# Designing a minibinder against a VapC family toxin

The target is a type II toxin-antitoxin system VapC family toxin from an Alphaproteobacteria bacterium.

Target sequence: MKILFDSHALFWFLYGDRRFSKRARAVIEADETISVASAVSVWEFANKFRLGKWPEANHIANFFLETMAEQGMEVLPISAPHAQRAGLIEGAHRDPFDRMLAAQSQIEQMPLVTADPAFKAFGIRTIW

Starting binder sequence: DEARRRARAFIELMRGANEFAEEVGGVDPADVGDLSNPRARAVFEELIARLAERDPEKAELFARLLKFFQ

The predicted pose of the binder on its target:
């Protein structure tokens, strides 16, 4: 089973932050589970770091691919179908990064690891 | 190779700091992640001081990593 991380869940998981769910960690640690990180997450890390909104993201923004390789995570690129869906999804959610993650979760049929209940409005399966 | 080693070292430092913060309690996880923040550096310095008697090799590793990532 492949699972997709939202950006904050990815950050907490990578660095052992106690805000990461114990239940979600058990799912990730199952042998059949493949952890997937989206290219949209490095965009979110870099953008929010540059804007001063996420100062902790400095290192991951600059060394994303190396960090993914070190942790054995698959990296999902953004495709034109992903971008089309992200732009067109019905719903009130305005954050373009979250819209992209929801679109990728729908198209690639991967549950999204997220603590944010707002993702349920997209009708995707979430894990927390 | 060098960039990957740096990424691994940063992961180890951050996981160590977060484990320590959980152990002692009362530390805001948001304070741990920004090494430019004096509060984050203070957490790492206390971690290193506490490790010095129990695991001096790990304490020395974290001290070097803290300097490297400043």
């Amino acid at each position: 089973m492949k699972i997709l991380f939202d950006s904050h869940a990815l950050f907490w998981f990578l660095y052992g932050d106690r805000r990461f769910s114990k239940r979600a960690r058990a799912v990730i640690e199952a042998d059949e589970t493949i952890s997937v990180a989206s290219a949209v997450s490095v965009w979110e890390f870099a953008n929010k770091f540059r804007l001063g909104k996420w100062p902790e993201a400095n290192h991951i923004a600059n060394f994303f691919l190396e960090t993914m390789a070190e942790q054995g995570m698959e990296v999902l690129p953004i495709s034109a179908p992903h971008a089309q869906r992200a732009g067109l999804i019905e719903g009130a959610h305005r954050d373009p990064f979250d819209r992209m993650l929801a679109a990728q979760s729908q198209i690639e049929q991967m549950p999204l690891v997220t603590a944010d209940p707002a993702f349920k409005a997209f009708g995707i399966r979430t894990i927390w | 190779d060098e960039a990957r080693r740096r990424a691994r070292a940063f992961i180890e430092l951050m996981r160590g700091a977060n484990e320590f913060a959980e152990e002692v309690g009362g530390v805001d996880p948001a304070d741990v992640g920004d090494l430019s923040n004096p509060r984050a550096r203070a957490v790492f310095e206390e971690l290193i001081a506490r490790l010095a008697e129990r695991d001096p090799e790990k304490a020395e590793l974290f001290a070097r990593l803290l300097k490297f990532f400043q």

All structures and outcomes here are computed rather than measured, so real binding may differ.

## The binder's loop and helices

Can you tell whether A30L, in the binder's loop, improves predicted affinity?

Result: No, predicted affinity drops. A30 only grazes target R19 and E56, and the leucine mutant cannot be placed reliably on the target. Such light contacts do not explain the loss.

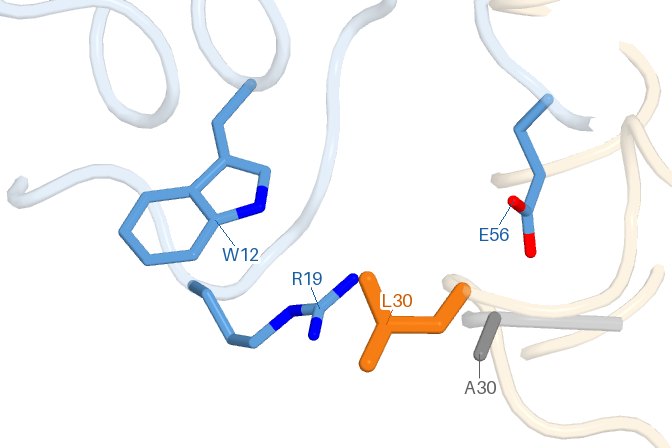
A30L near target W12, R19 and E56, with the old side chain gray, the new one orange and target residues blue, as in all close-ups. The close-ups each come from a single predicted structure, whose polar contacts are dashed; some don't hold up in repeat predictions, and the text doesn't count them.

Is the mutant with F10I and N18E, both in helix 1, predicted to bind more tightly than the running best?

Result: No, far less tightly. Binder F10 rests against target Y15 and H59, while binder N18 hydrogen-bonds to the backbone of Y15 and touches target G16. The mutant has no dependable pose, and either substitution could be responsible.

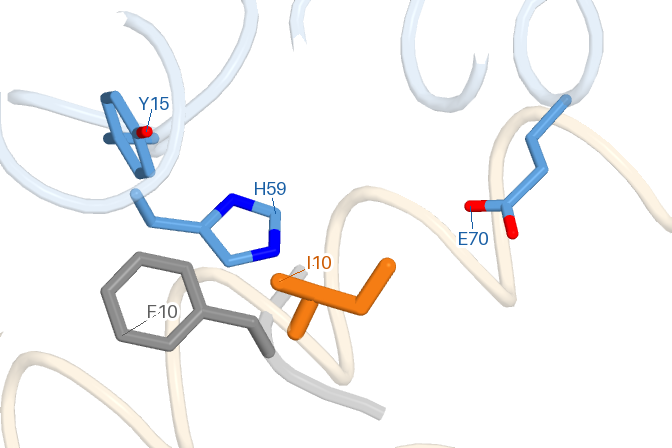
F10I with target Y15, H59 and E70.

Do V27I in the loop and L65E in helix 3 together reduce predicted affinity?

Result: No, they raise it greatly, and this mutant becomes the running best. Binder position 27 loses its backbone hydrogen bond to target R18, but E65 hydrogen-bonds to target H59, where leucine had no lasting contact. Binder F68 also settles against target H59 and N62 and bonds through its backbone to N58, while binder D34 and F69 lose contacts. Helix 3 appears better anchored, though this mutant alone cannot divide the credit.

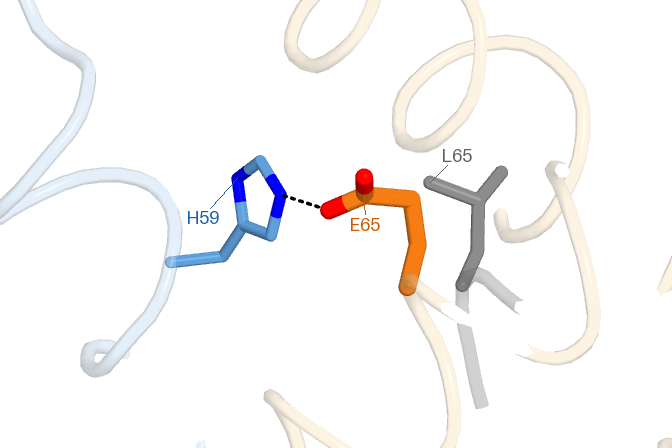
L65E with target H59, the old binder laid onto the new pose.

Does F10L, in helix 1, improve predicted binding?

Result: No, it makes it much worse. Leucine still meets target Y15 and H59, but binder R6, A7 and I11 lose their packing on target F63, E66 and T67, respectively. The flat aromatic ring may seat the whole helix in a way that a branched side chain cannot.

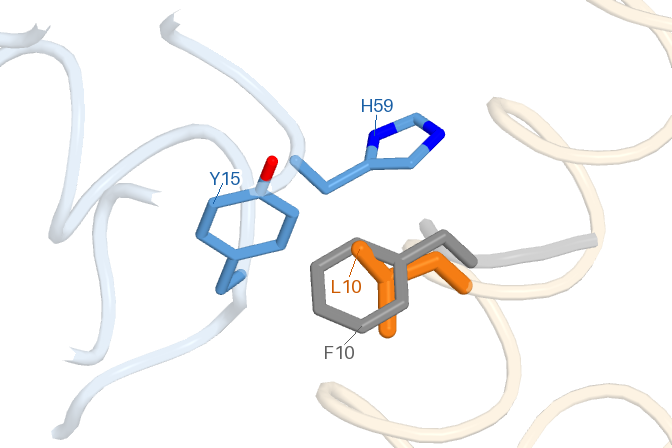
F10L with target Y15 and H59.

Would you expect G33Y, in the loop, to improve affinity?

Result: Yes, predicted affinity improves greatly, and G33Y joins V27I and L65E in the running best. Glycine scarcely reaches target E56, whereas tyrosine packs against target F11, D17 and E56 and hydrogen-bonds to D17. Binder F69 also gains a backbone hydrogen bond to target N58. A ring with a polar tip seems well suited to this partly aromatic, partly acidic patch.

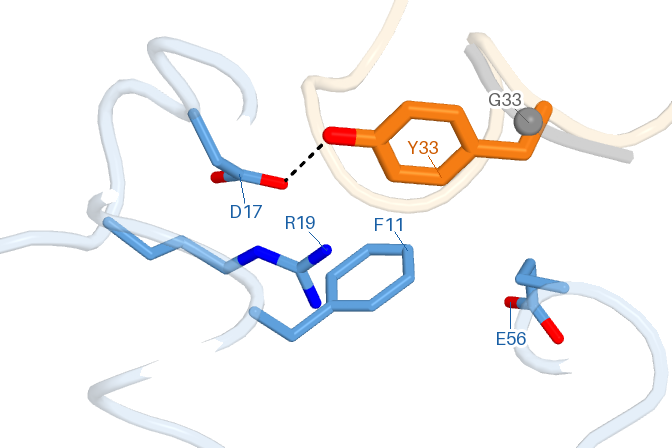
G33Y with target F11, D17, R19 and E56.

Is the A30E loop mutant predicted to bind more tightly than the running best?

Result: No, about as tightly, so it is not kept. Like alanine, glutamate only brushes target R19, and no salt bridge forms despite the opposite charges.

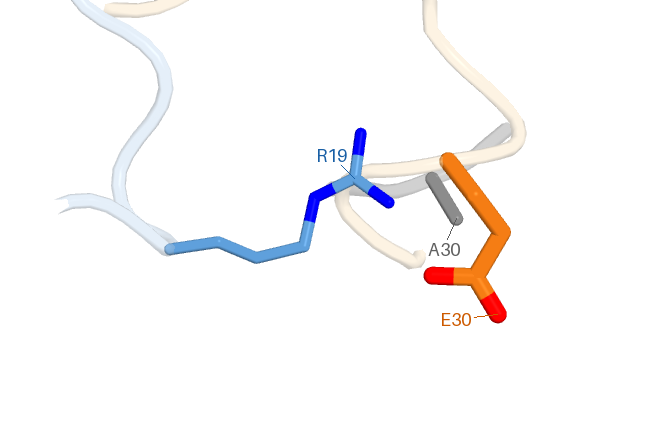
A30E with target R19.

## Helix 1 along the target surface

Do I11T and E19R reduce predicted affinity?

Result: No, they leave it about as it is, and neither is kept. Binder I11 lies against target T67, E70 and Q71, while the smaller threonine makes only glancing contacts. Binder position 19 has no stable contact with either side chain. Close packing at 11 may be dispensable, although the substitutions could offset each other.

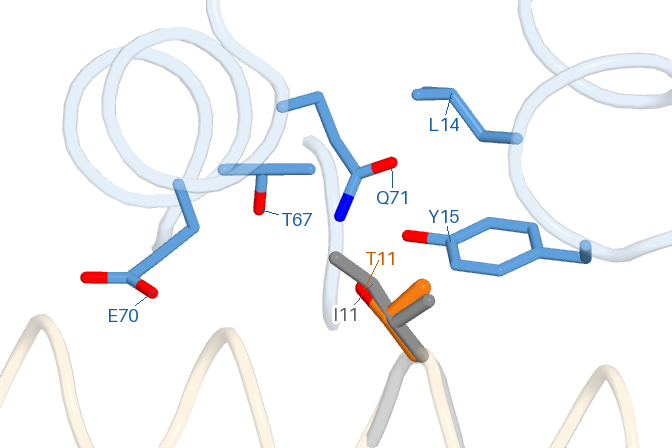
I11T with target L14, Y15, T67, E70 and Q71.

Does R15T improve predicted binding?

Result: No, it makes it much worse. Binder R15 packs on target Y15 and hydrogen-bonds to both Q71 and the backbone of L14. With threonine, no reliable pose emerges, probably because it is too short to span these partners.

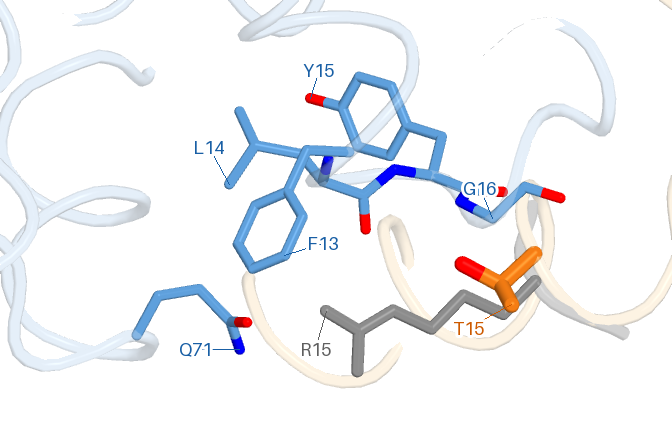
R15T with target L14, Y15 and Q71, the mutant laid onto the earlier design's pose.

Can you tell whether R6L with R8M improves predicted affinity?

Result: No, predicted affinity drops. Binder R6 packs on target F63, whereas leucine only skims target H59. Methionine at 8 still touches target E70 but cannot keep arginine's salt bridge to it. Either loss could matter.

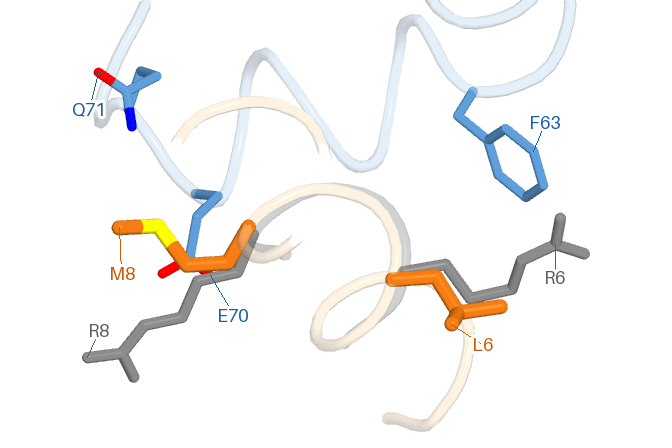
R6L and R8M with target F63, E70 and Q71.

## The loop beside target D17

Is the Y33F mutant predicted to bind more tightly than the running best?

Result: No, less tightly. Phenylalanine keeps the packing on target F11 and E56 and adds Y15, but without a hydroxyl it loses the hydrogen bond to target D17. Binder D34 also comes close to the like-charged target E56. The hydroxyl probably helps hold the loop in place.

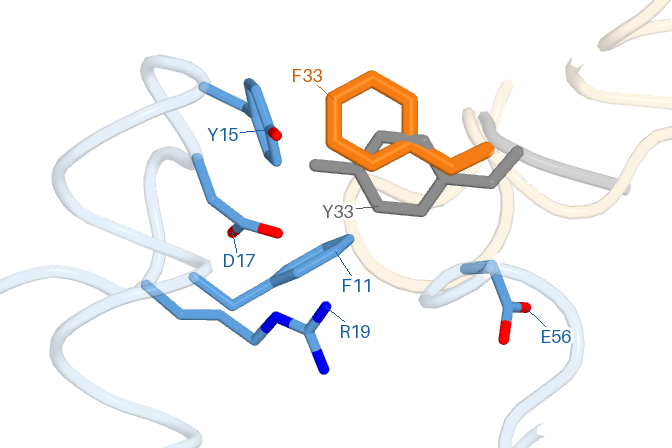
Y33F with target F11, Y15, D17 and E56.

Does Y33K reduce predicted affinity?

Result: Yes, it reduces it greatly. Lysine forms a salt bridge with target D17 and still touches F11 and E56, so the contacts alone look promising. A flexible chain presumably fills this patch less well than a ring, and the charge pair does not compensate.

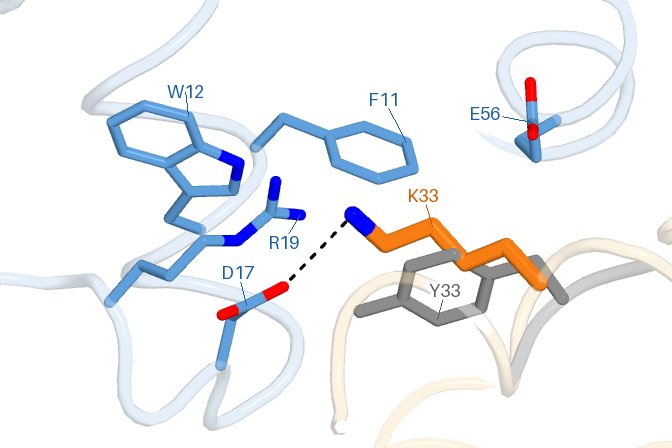
Y33K with target F11, D17 and E56.

## Around target H59 and F63

Does E65S, in helix 3, improve predicted binding?

Result: No, it makes it much worse. Serine appears too short to keep the hydrogen bond to target H59, and binder F68 loses its backbone bond to target N58. This suggests that glutamate contributed to the earlier gain from V27I with L65E.

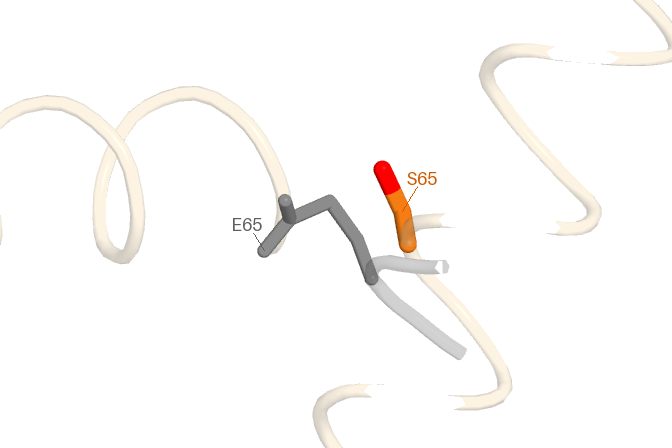
E65S, the old binder laid onto the new pose, with no target residue close enough to draw.

Would you expect A7M in helix 1 with E65L in helix 3 to improve affinity?

Result: No, predicted affinity drops sharply. Leucine gives up the bond to target H59. Methionine meets target F63 where alanine met E66, and binder A3 and R4 lose contacts with target E66 and A69. The bulkier side chain may displace helix 1, but losing E65 could be enough to explain the drop.

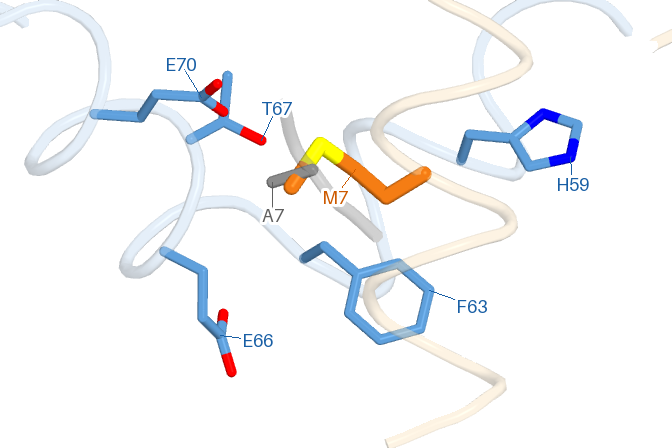
A7M with target H59, F63, E66 and T67.

Is the R6Y mutant, in helix 1, predicted to bind more tightly than the running best?

Result: No, far less tightly. Tyrosine keeps the contact with target F63 and adds packing and a hydrogen bond to H59. However, binder F68 loses its packing on target N62 and F63, and binder R4 its packing on E70. The new ring may compete with F68 for the same surface.

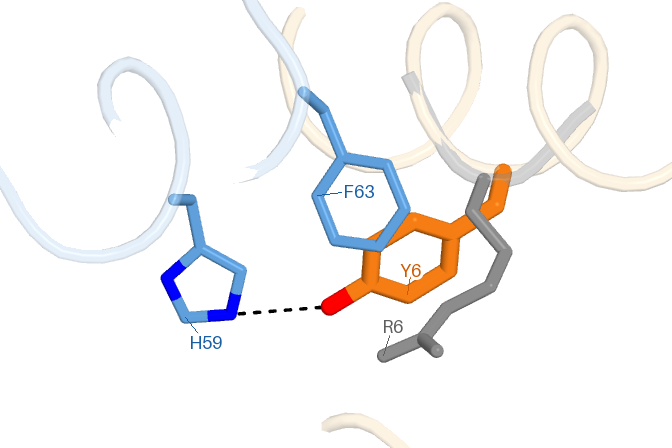
R6Y with target H59 and F63.

Do A3E in helix 1 and P29R in the loop reduce predicted affinity?

Result: Yes, they reduce it. Glutamate keeps alanine's contacts with target F63 and E66, while arginine at 29 meets target R18 where proline met R19. Each substitution puts a charge beside a like charge, so repulsion at either site is plausible.

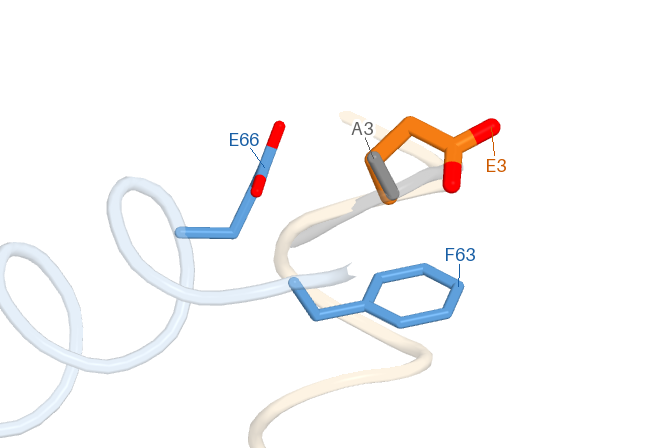
A3E with target F63 and E66.

Does A7S with N18D, both in helix 1, improve predicted binding?

Result: No, it makes it much worse, and no trustworthy pose is found. Serine adds polarity where alanine packs on target E66. Aspartate lacks the amide with which binder N18 can donate a hydrogen bond to the backbone of target Y15. That would fit the earlier N18E mutant too, but neither substitution at 18 is tested alone.

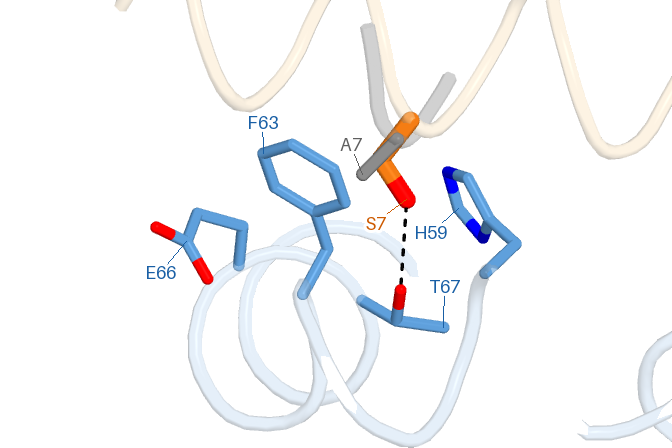
A7S with target H59, F63, E66 and T67.

## Contacts across the helices and loop

Can you tell whether E22F in helix 1 with F68L in helix 3 improves predicted affinity?

Result: No, predicted affinity drops. Phenylalanine at 22 packs on target R18, which glutamate only grazed. Leucine at 68, however, loses the packing on target H59, N62 and F63 and hardly reaches N58. The hydrogen bonds from binder E65 and F69 vanish too. A loosened helix 3 is the likelier cause, though the substitutions are not separated.

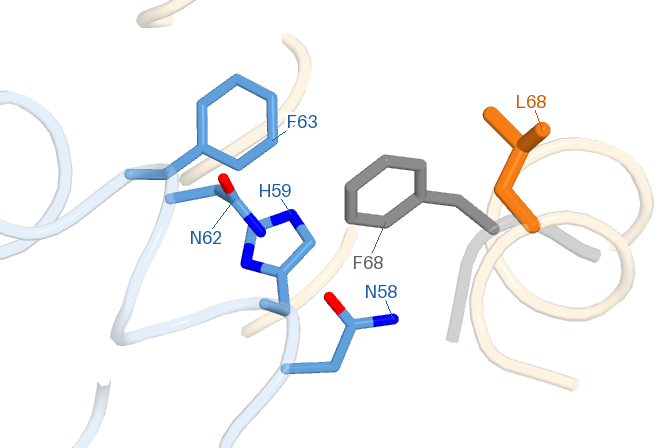
F68L with target N58, H59, N62 and F63.

Is the loop mutant with A30R and Y33F predicted to bind more tightly than the running best?

Result: No, less tightly. Arginine packs on target R19, which alanine only brushes, but position 33 loses its contacts with target D17 and E56. Y33F alone gives a similar predicted loss, so A30R seems to change little.

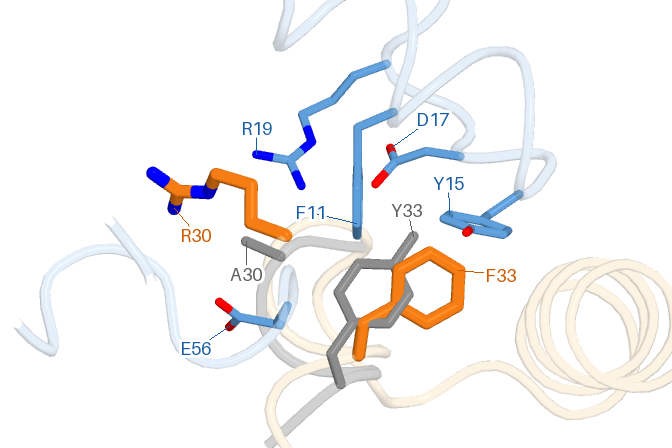
A30R and Y33F with target F11, Y15, D17, R19 and E56.

Does F69Q, in helix 3, reduce predicted affinity?

Result: No, it leaves it about as it is, and it is not kept. Glutamine trades packing on target E56 for hydrogen bonds to the backbone of target E56 and H59. The bond from its own backbone to target N58 survives, which may explain the tolerance.

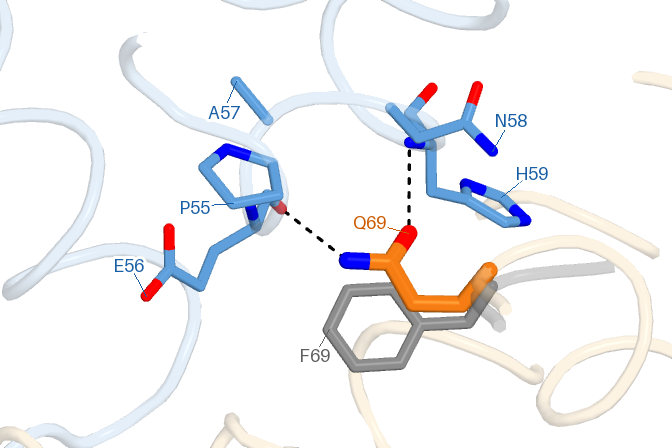
F69Q with target E56, N58 and H59.

## What this target wants

The best design carries V27I, G33Y and L65E. It has a confidently modelled interface and is predicted to bind far better than the starting binder.

Final binder sequence: DEARRRARAFIELMRGANEFAEEVGGIDPADVYDLSNPRARAVFEELIARLAERDPEKAELFARELKFFQ

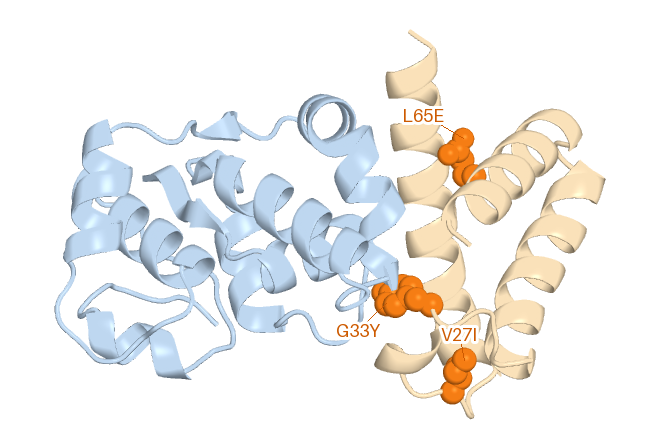
The final complex, with the target pale blue, the binder pale orange and the side chains that differ from the start as orange spheres.

On helix 1, the predictions favor an aromatic ring at binder position 10, against target Y15 and H59, and arginine at 15, reaching target L14 and Q71. Arginine at 6, beside target F63, is preferred to tyrosine. Paired substitutions suggest, less firmly, keeping alanine at 7, asparagine at 18 and the salt bridge from binder R8 to target E70.

In the loop, they favor tyrosine at 33, with its ring on target F11 and its hydroxyl bonding to D17. On helix 3, they favor glutamate at 65 for target H59 and probably phenylalanine at 68 for target H59, N62 and F63. Binder position 69 accepts glutamine, and 30 accepts glutamate but fares worse with leucine.

The predictions argue against shortening the polar side chains at 15 and 65, removing the rings at 10 and 33, and possibly placing like charges beside target E66 or R18. Even a new hydrogen bond or salt bridge can accompany weaker predicted binding when it comes at the cost of a well-fitting ring.